Engineer: The surface to cover is a patch of strands and loops on a Streptomyces DNA ligase, and the binder is a 77-residue minibinder.

Target: MVKPGRSPYPFGGRTLWRKIRHADTTDTKVVGFVGARRRPRRLALLPDTESRPRLSAPLDAALAARIGALLADAPTTGDHRTETGETYTALATELVVEVLAGTGRHGTLTVVRAR

Starting design: SNYAIMIENMIDGMRKVYKHMKGRDKREFNRLIREYREIRRRRGSEEELRRAFRRFASLYKRVMAEERERRRRAGLQ

Co-folded model of the target and the binder:
């Protein structure tokens, strides 16, 4: 399903949801996941500016299901650990997700949609 | 690079089953490693890494499918 490029809500500067909906995002490649393959709890991501994978914030259920479907045919390539010792299942995939720009003051990666 | 990470993971996985790989797959694996090392040495482009990734992924899928079959025939699950 192709998502439209516009929101169902009117534009304006009055509500927090409008700021979040229009927030800049950065495309980030997926290198693995934590949790169930069909509904991952988190993604292992590698931002372009970093050398080691980090985990995203938890995914909401609908997003997790969509991402699980997009990853259905990607082979797993073993279990790996982040620098902080968290275990993730590595994948061989070209999947890209959009992560909120500027969310990573202490490394938090918030996924807003899959591309 | 994301592709470099994924390539390294596939290399590690195939090394664990290397002795069971068919000769032609061993030769392709070794060739892909040489090409990958050259890309890294010269700090090749993201596009070069993506192409290498795709070649490794194709080999990896075939090698791991054959390893699953070998284990099944040997009763190893």
């Amino acid at each position: 399903m192709v998502k439209p490029g516009r929101s169902p809500y009117p534009f304006g500067g009055r509500t927090l949801w409008r700021k979040i909906r229009h927030a800049d995002t950065t495309d980030t490649k997926v290198v693995g996941f934590v949790g169930a393959r069909r509904r991952p709890r988190r993604l292992a991501l590698l931002p372009d500016t970093e050398s080691r994978p980090r985990l995203s914030a938890p995914l909401d259920a609908a997003l997790a299901a969509r991402i699980g479907a997009l990853l259905a045919d990607a082979p797993t390539t073993g279990d790996h650990r982040t620098e902080t010792g968290e275990t993730y299942t590595a994948l061989a995939t070209e999947l890209v997700v959009e992560v909120l720009a500027g969310t990573g003051r202490h490394g938090t990666l918030t996924v807003v949609r899959a591309r | 690079s994301n592709y470099a990470i994924m390539i390294e993971n596939m290399i590690d996985g195939m090394r664990k089953v290397y002795k069971h790989m068919k000769g032609r797959d061993k030769r392709e694996f070794n060739r892909l490693i040489r090409e990958y090392r050259e890309i890294r040495r010269r700090r090749g482009s993201e596009e070069e890494l993506r192409r290498a990734f795709r070649r490794f992924a194709s080999l990896y899928k075939r090698v791991m499918a054959e390893e699953r079959e070998r284990r099944r025939r040997a009763g190893l699950q």

Analyst: Binder helices 1 and 3 cover that patch, where the target's nonpolar Val31, Leu46, Pro53, Pro75 and Ala92 mix with its Lys29, His80 and Glu94. All structures and outcomes here are computed, not measured.

Engineer: How is binding affected by E46D/Y60W?

Analyst: Very negatively, in the prediction. On helix 3, Glu46 forms a salt bridge with target Lys29, while Tyr60 rests on target Pro75 and Thr77 and hydrogen-bonds to the Thr76 backbone. The variant has no reliable placement, and neither substitution can be blamed alone.

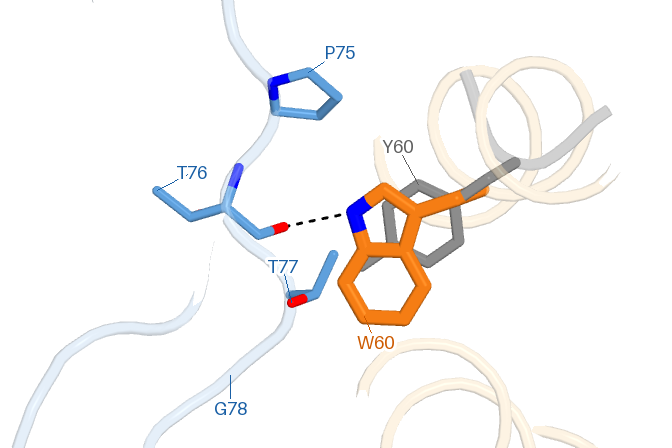
Y60W beside target Pro75, Thr76 and Thr77, with the old side chain gray, the new one orange and target residues blue. These views use one predicted model apiece and draw its polar contacts as dashes; the description keeps to bonds found in a majority of the models.

Engineer: Does N2M/F53S weaken or strengthen binding?

Analyst: It greatly weakens predicted binding. Asn2, on helix 1, touches target Lys29, Val31 and Leu46; Phe53, on helix 3, covers target Ala92, Thr93 and Glu94. Losing that ring may be costly, but the substitutions come together and their contacts are uncertain.

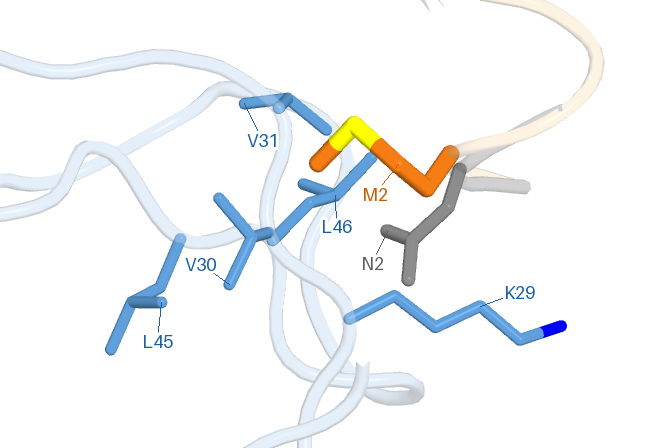
N2M laid onto the earlier design's pose, near target Lys29, Val31 and Leu46.

Engineer: Where does F53R stand relative to the current lead?

Analyst: Far behind in predicted binding, with no dependable pose. A flexible, charged arginine probably cannot replace a flat ring against the target's Ala92 loop, even with Glu94 nearby.

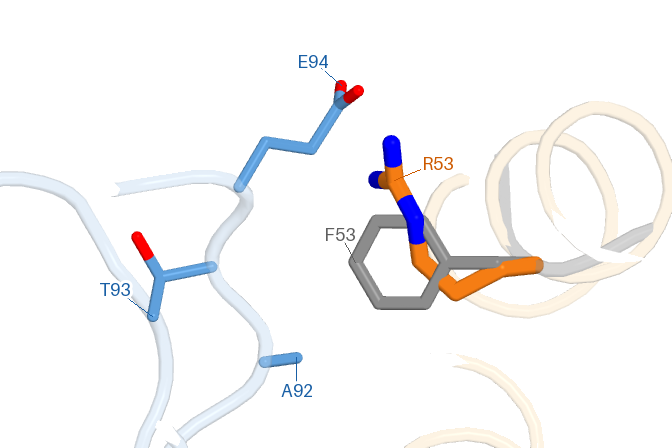
F53R laid onto the earlier design's pose, beside target Ala92, Thr93 and Glu94.

Engineer: Say what N2Y does to the interaction.

Analyst: It loosens the modelled interaction. Tyrosine may be too bulky for asparagine's place by target Lys29, Val31 and Leu46, though its own contacts are unresolved.

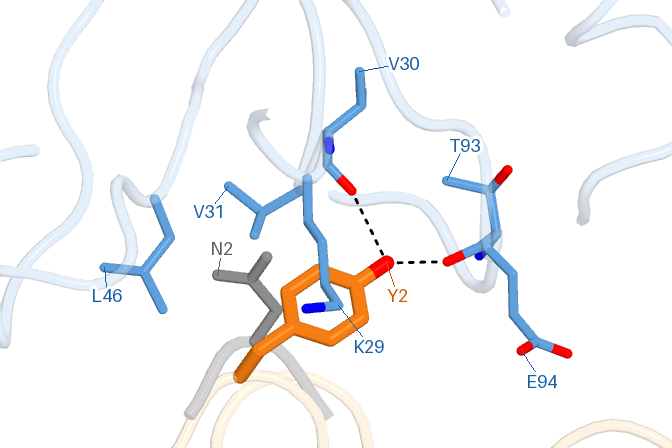
N2Y near target Lys29, Val31 and Leu46.

Engineer: Tell me whether I5F affects binding.

Analyst: It seems to: predicted binding improves greatly. Ile5, on helix 1, lies against target Leu46 and Pro53, and phenylalanine also reaches Val31. Fuller coverage of this hydrophobic patch apparently outweighs a lost hydrogen bond from binder Tyr3 to target Glu94. This design becomes the current lead.

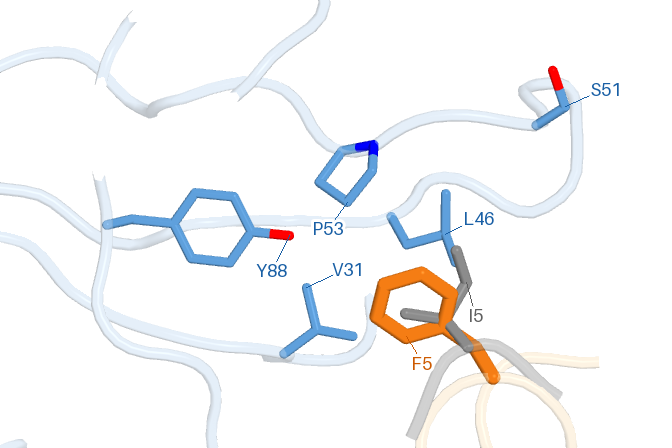
I5F among target Val31, Leu46 and Pro53.

Engineer: Does N9S/Y60N disrupt association with the target?

Analyst: Yes, severe disruption is predicted. Asn9, on helix 1, touches and hydrogen-bonds to target His80, while binder Tyr60 holds the target's Pro75 loop. Both replacements are shorter and might fall out of reach, but no trustworthy pose confirms that.

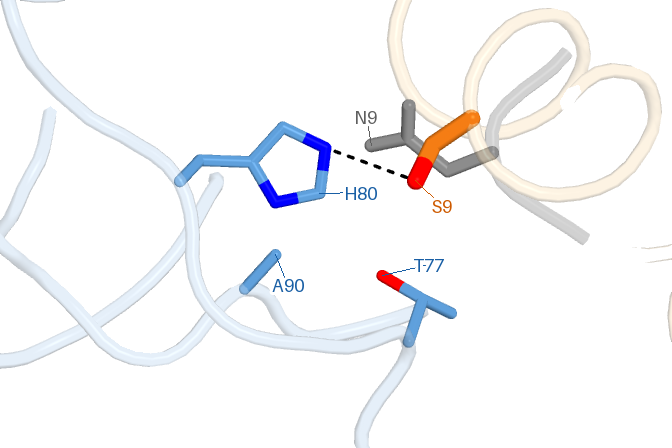
N9S near target Thr77, His80 and Ala90.

Engineer: How is binding affected by N2M alone?

Analyst: Negatively, the prediction says. In the current lead, binder Asn2 touches target Lys29 and Leu46 and hydrogen-bonds to the latter's backbone. Methionine keeps only the Lys29 contact, suggesting that a longer side chain fits poorly here.

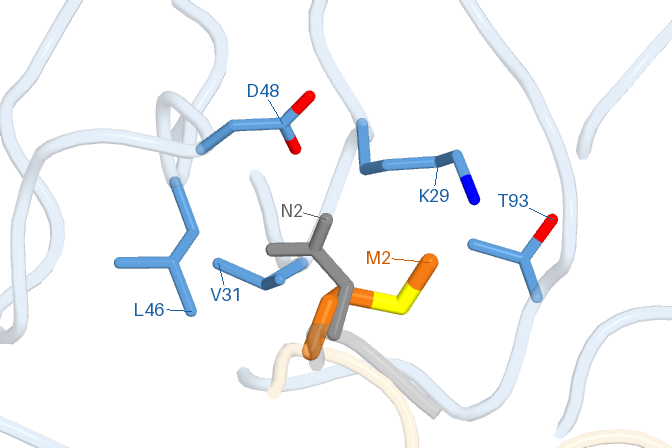
N2M beside target Lys29 and Leu46.

Engineer: Does N2S/N9P weaken or strengthen binding?

Analyst: It strengthens computed binding, and both substitutions carry forward. Binder Ser2 stays against target Lys29 and Leu46, and binder Pro9 against target His80, but each position loses its hydrogen bond. The contacts don't explain the gain, and neither substitution earns sole credit.

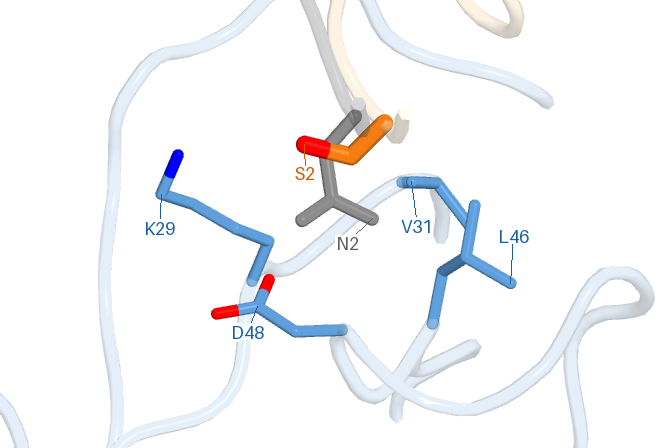
N2S beside target Lys29 and Leu46.

Engineer: Where does F53I stand against the current lead?

Analyst: Far behind, as modelled. Isoleucine only grazes the target's Ala92, Thr93 and Glu94, so hydrophobicity alone seems insufficient. New contacts appear, including a hydrogen bond from binder Lys61 to the target's Asp73 backbone. However, binder Met6 and Pro9 leave target Val31 and His80 respectively, and binder Tyr60 loses its hydrogen bond.

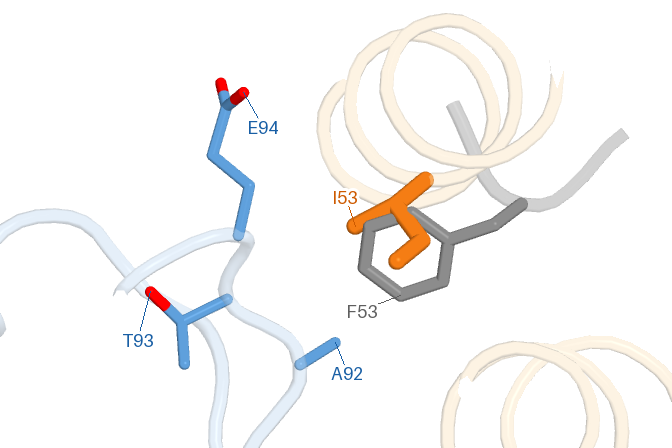
F53I beside target Ala92, Thr93 and Glu94.

Engineer: What does R50H/Y60M do to the interaction?

Analyst: It is predicted to loosen it sharply, leaving the pose uncertain. Arg50, on helix 3, forms a salt bridge with target Glu94 that a mostly neutral histidine is unlikely to keep. Methionine lacks binder Tyr60's ring and hydroxyl. Either loss could matter.

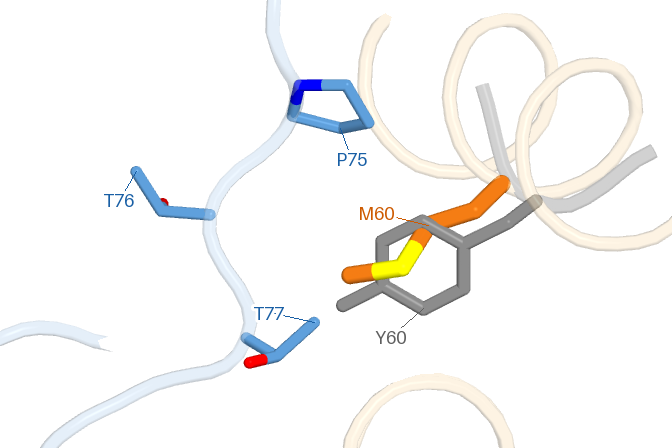
Y60M near target Pro75, Thr76 and Thr77.

Engineer: Does F5Y/F53Q affect binding?

Analyst: It seems to: predicted binding weakens greatly, and no clear placement emerges. Tyrosine brings a hydroxyl to the target's nonpolar Val31, Leu46 and Pro53 patch, while glutamine removes the ring from against its Ala92 loop. Their effects can't be separated.

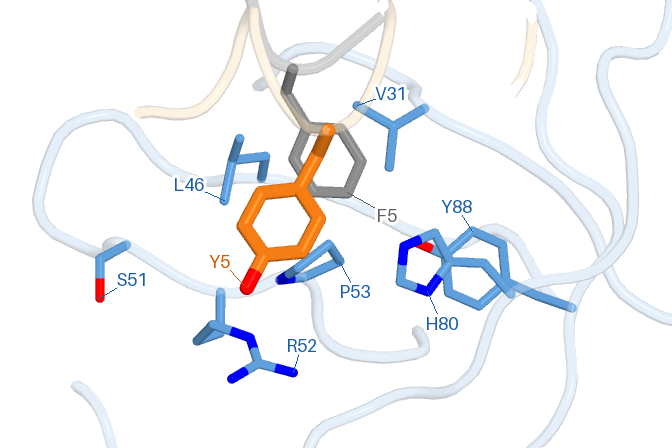
F5Y among target Val31, Leu46 and Pro53.

Engineer: Does Y60K disrupt association?

Analyst: Yes, heavily, according to the prediction. Lysine's contacts can't be assigned, but a charged chain probably offers target Pro75 and Thr77 a poorer surface than tyrosine's aromatic face.

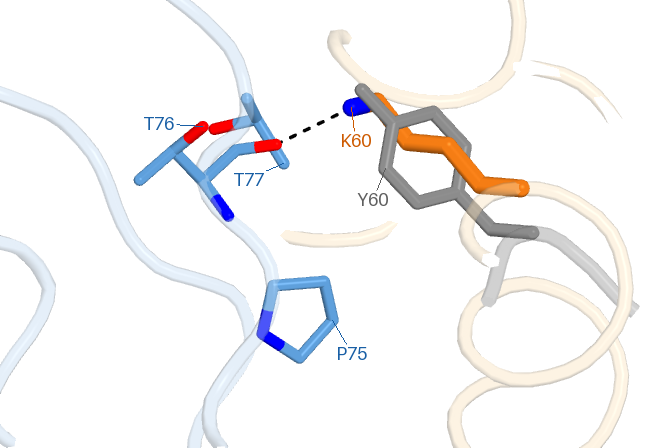
Y60K near target Pro75, Thr76 and Thr77.

Engineer: How does binding respond to F53Y?

Analyst: Very negatively, as computed, with no settled pose. Only a hydroxyl is added, so the site along target Ala92, Thr93 and Glu94 may lack room or a partner for it.

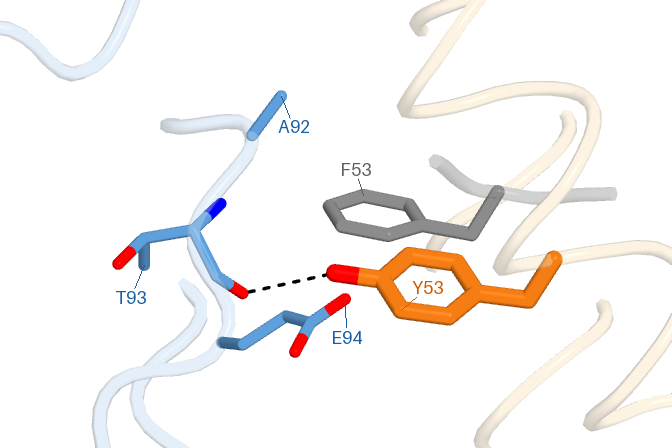
F53Y beside target Ala92, Thr93 and Glu94.

Engineer: Does M6A weaken or strengthen binding?

Analyst: It is expected to weaken it greatly. Met6, on helix 1, spans target Val31, Ala92 and Thr93 in the current lead. Alanine presumably leaves a gap, although the variant can't be placed reliably.

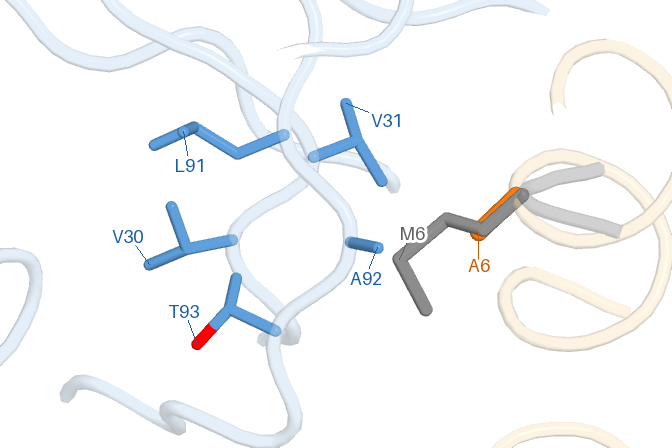
M6A near target Val31, Ala92 and Thr93.

Engineer: Where does F5L/P9N stand relative to the current lead?

Analyst: Ahead in predicted binding, so it takes over. Binder Leu5 keeps phenylalanine's contacts with target Val31, Leu46 and Pro53, and the restored Asn9 regains its hydrogen bond to target His80, though binder Met6 leaves Val31. That bond may help, but neither substitution is isolated.

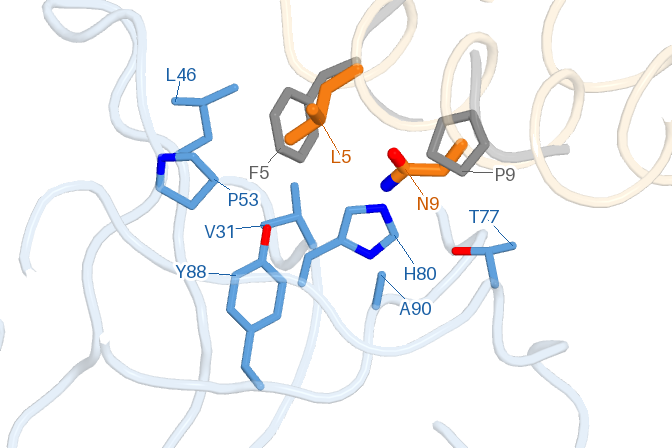
F5L/P9N with target Val31, Leu46, Pro53 and His80.

Engineer: Say what M6H does to the interaction.

Analyst: It loosens the predicted interaction. Where methionine touches target Ala92 and Thr93, histidine touches Val31 and Ala92 and hydrogen-bonds to the Leu91 and Thr93 backbones. Binder Tyr3 also engages target Glu94. But binder Leu5 loses target Leu46 and Pro53, which may cost more than the new bonds return.

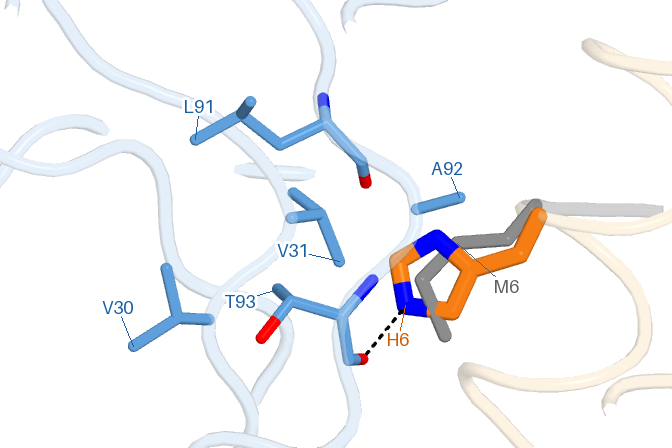
M6H among target Val31, Leu91, Ala92 and Thr93.

Engineer: Tell me whether M6Q affects binding.

Analyst: It doesn't appear to; predicted binding is about level. Glutamine trades methionine's packing for a hydrogen bond to the target's Thr93 backbone, perhaps an even exchange. The current lead keeps Met6.

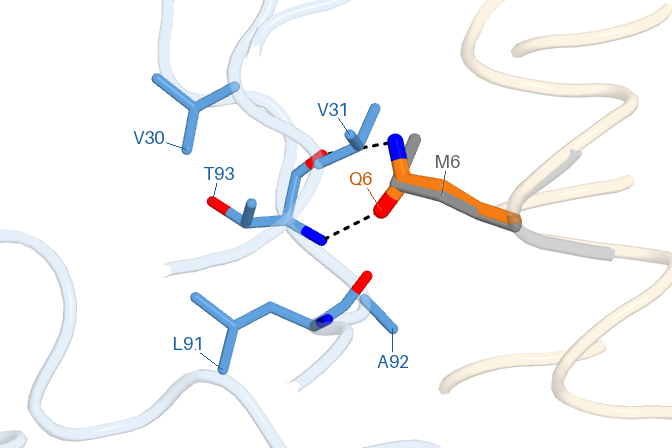
M6Q beside target Ala92 and Thr93.

Engineer: Does Y60Q disrupt association?

Analyst: Yes, modelled association suffers badly. Glutamine keeps the hydrogen bond to the target's Thr76 backbone but loses the packing against Pro75 and Thr77. Binder Tyr3 gains a bond to target Glu94, and binder Met10 reaches Thr77, without rescuing it. The ring's packing therefore looks important.

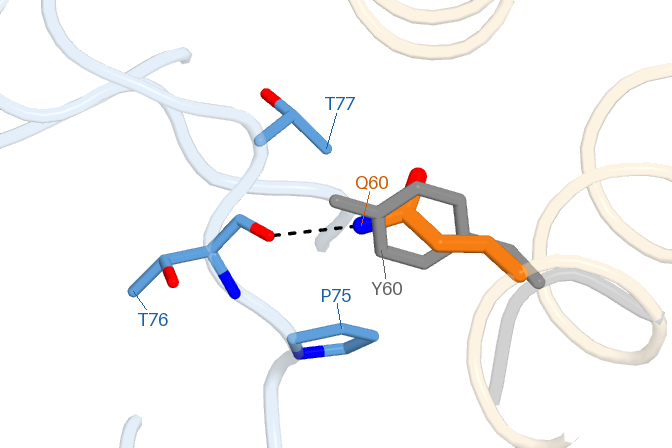
Y60Q near target Pro75, Thr76 and Thr77.

Engineer: How is binding affected by F53I/R54K?

Analyst: Very negatively in the prediction, with no credible pose. Arg54, on helix 3, forms a salt bridge with target Glu94, and lysine keeps the charge with less reach. F53I alone fares badly in an earlier design, so it may suffice; lysine's effect is unknown.

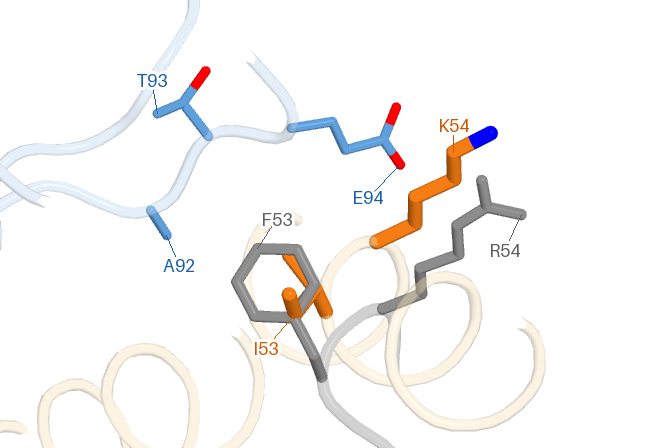
F53I/R54K beside target Ala92, Thr93 and Glu94.

Engineer: Which design ranks best overall?

Analyst: The one differing from the start by N2S/I5L. Its predicted binding is far better, and its interface is modelled with confidence.

Sequence: SSYALMIENMIDGMRKVYKHMKGRDKREFNRLIREYREIRRRRGSEEELRRAFRRFASLYKRVMAEERERRRRAGLQ

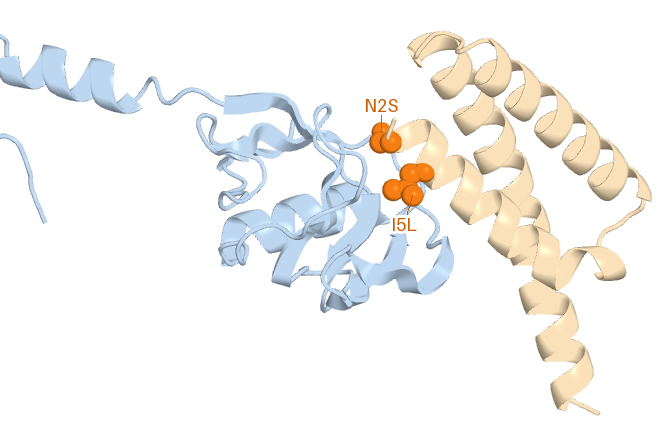
The whole final complex, with the target pale blue, the binder pale orange and side chains that differ from the start as orange spheres.

Engineer: What does this target want from a binder?

Analyst: On helix 3, the predictions favor Phe53 against the target's Ala92 to Glu94 loop, and Tyr60 against its Pro75 to Thr77 stretch. Every design replacing either falls far behind. The best design also keeps salt bridges from binder Glu46 to target Lys29 and binder Arg54 to target Glu94, though neither is tested alone.

On helix 1, they favor a hydrophobic residue at position 5, leucine or phenylalanine, covering target Val31, Leu46 and Pro53. Position 6 suits the reach of methionine or glutamine, position 2 seems to prefer something small and polar, and the best design has Asn9 bonded to target His80. They argue against bulk at position 2, alanine or histidine at position 6, and counting on a hydrogen bond to make up for a lost aromatic ring.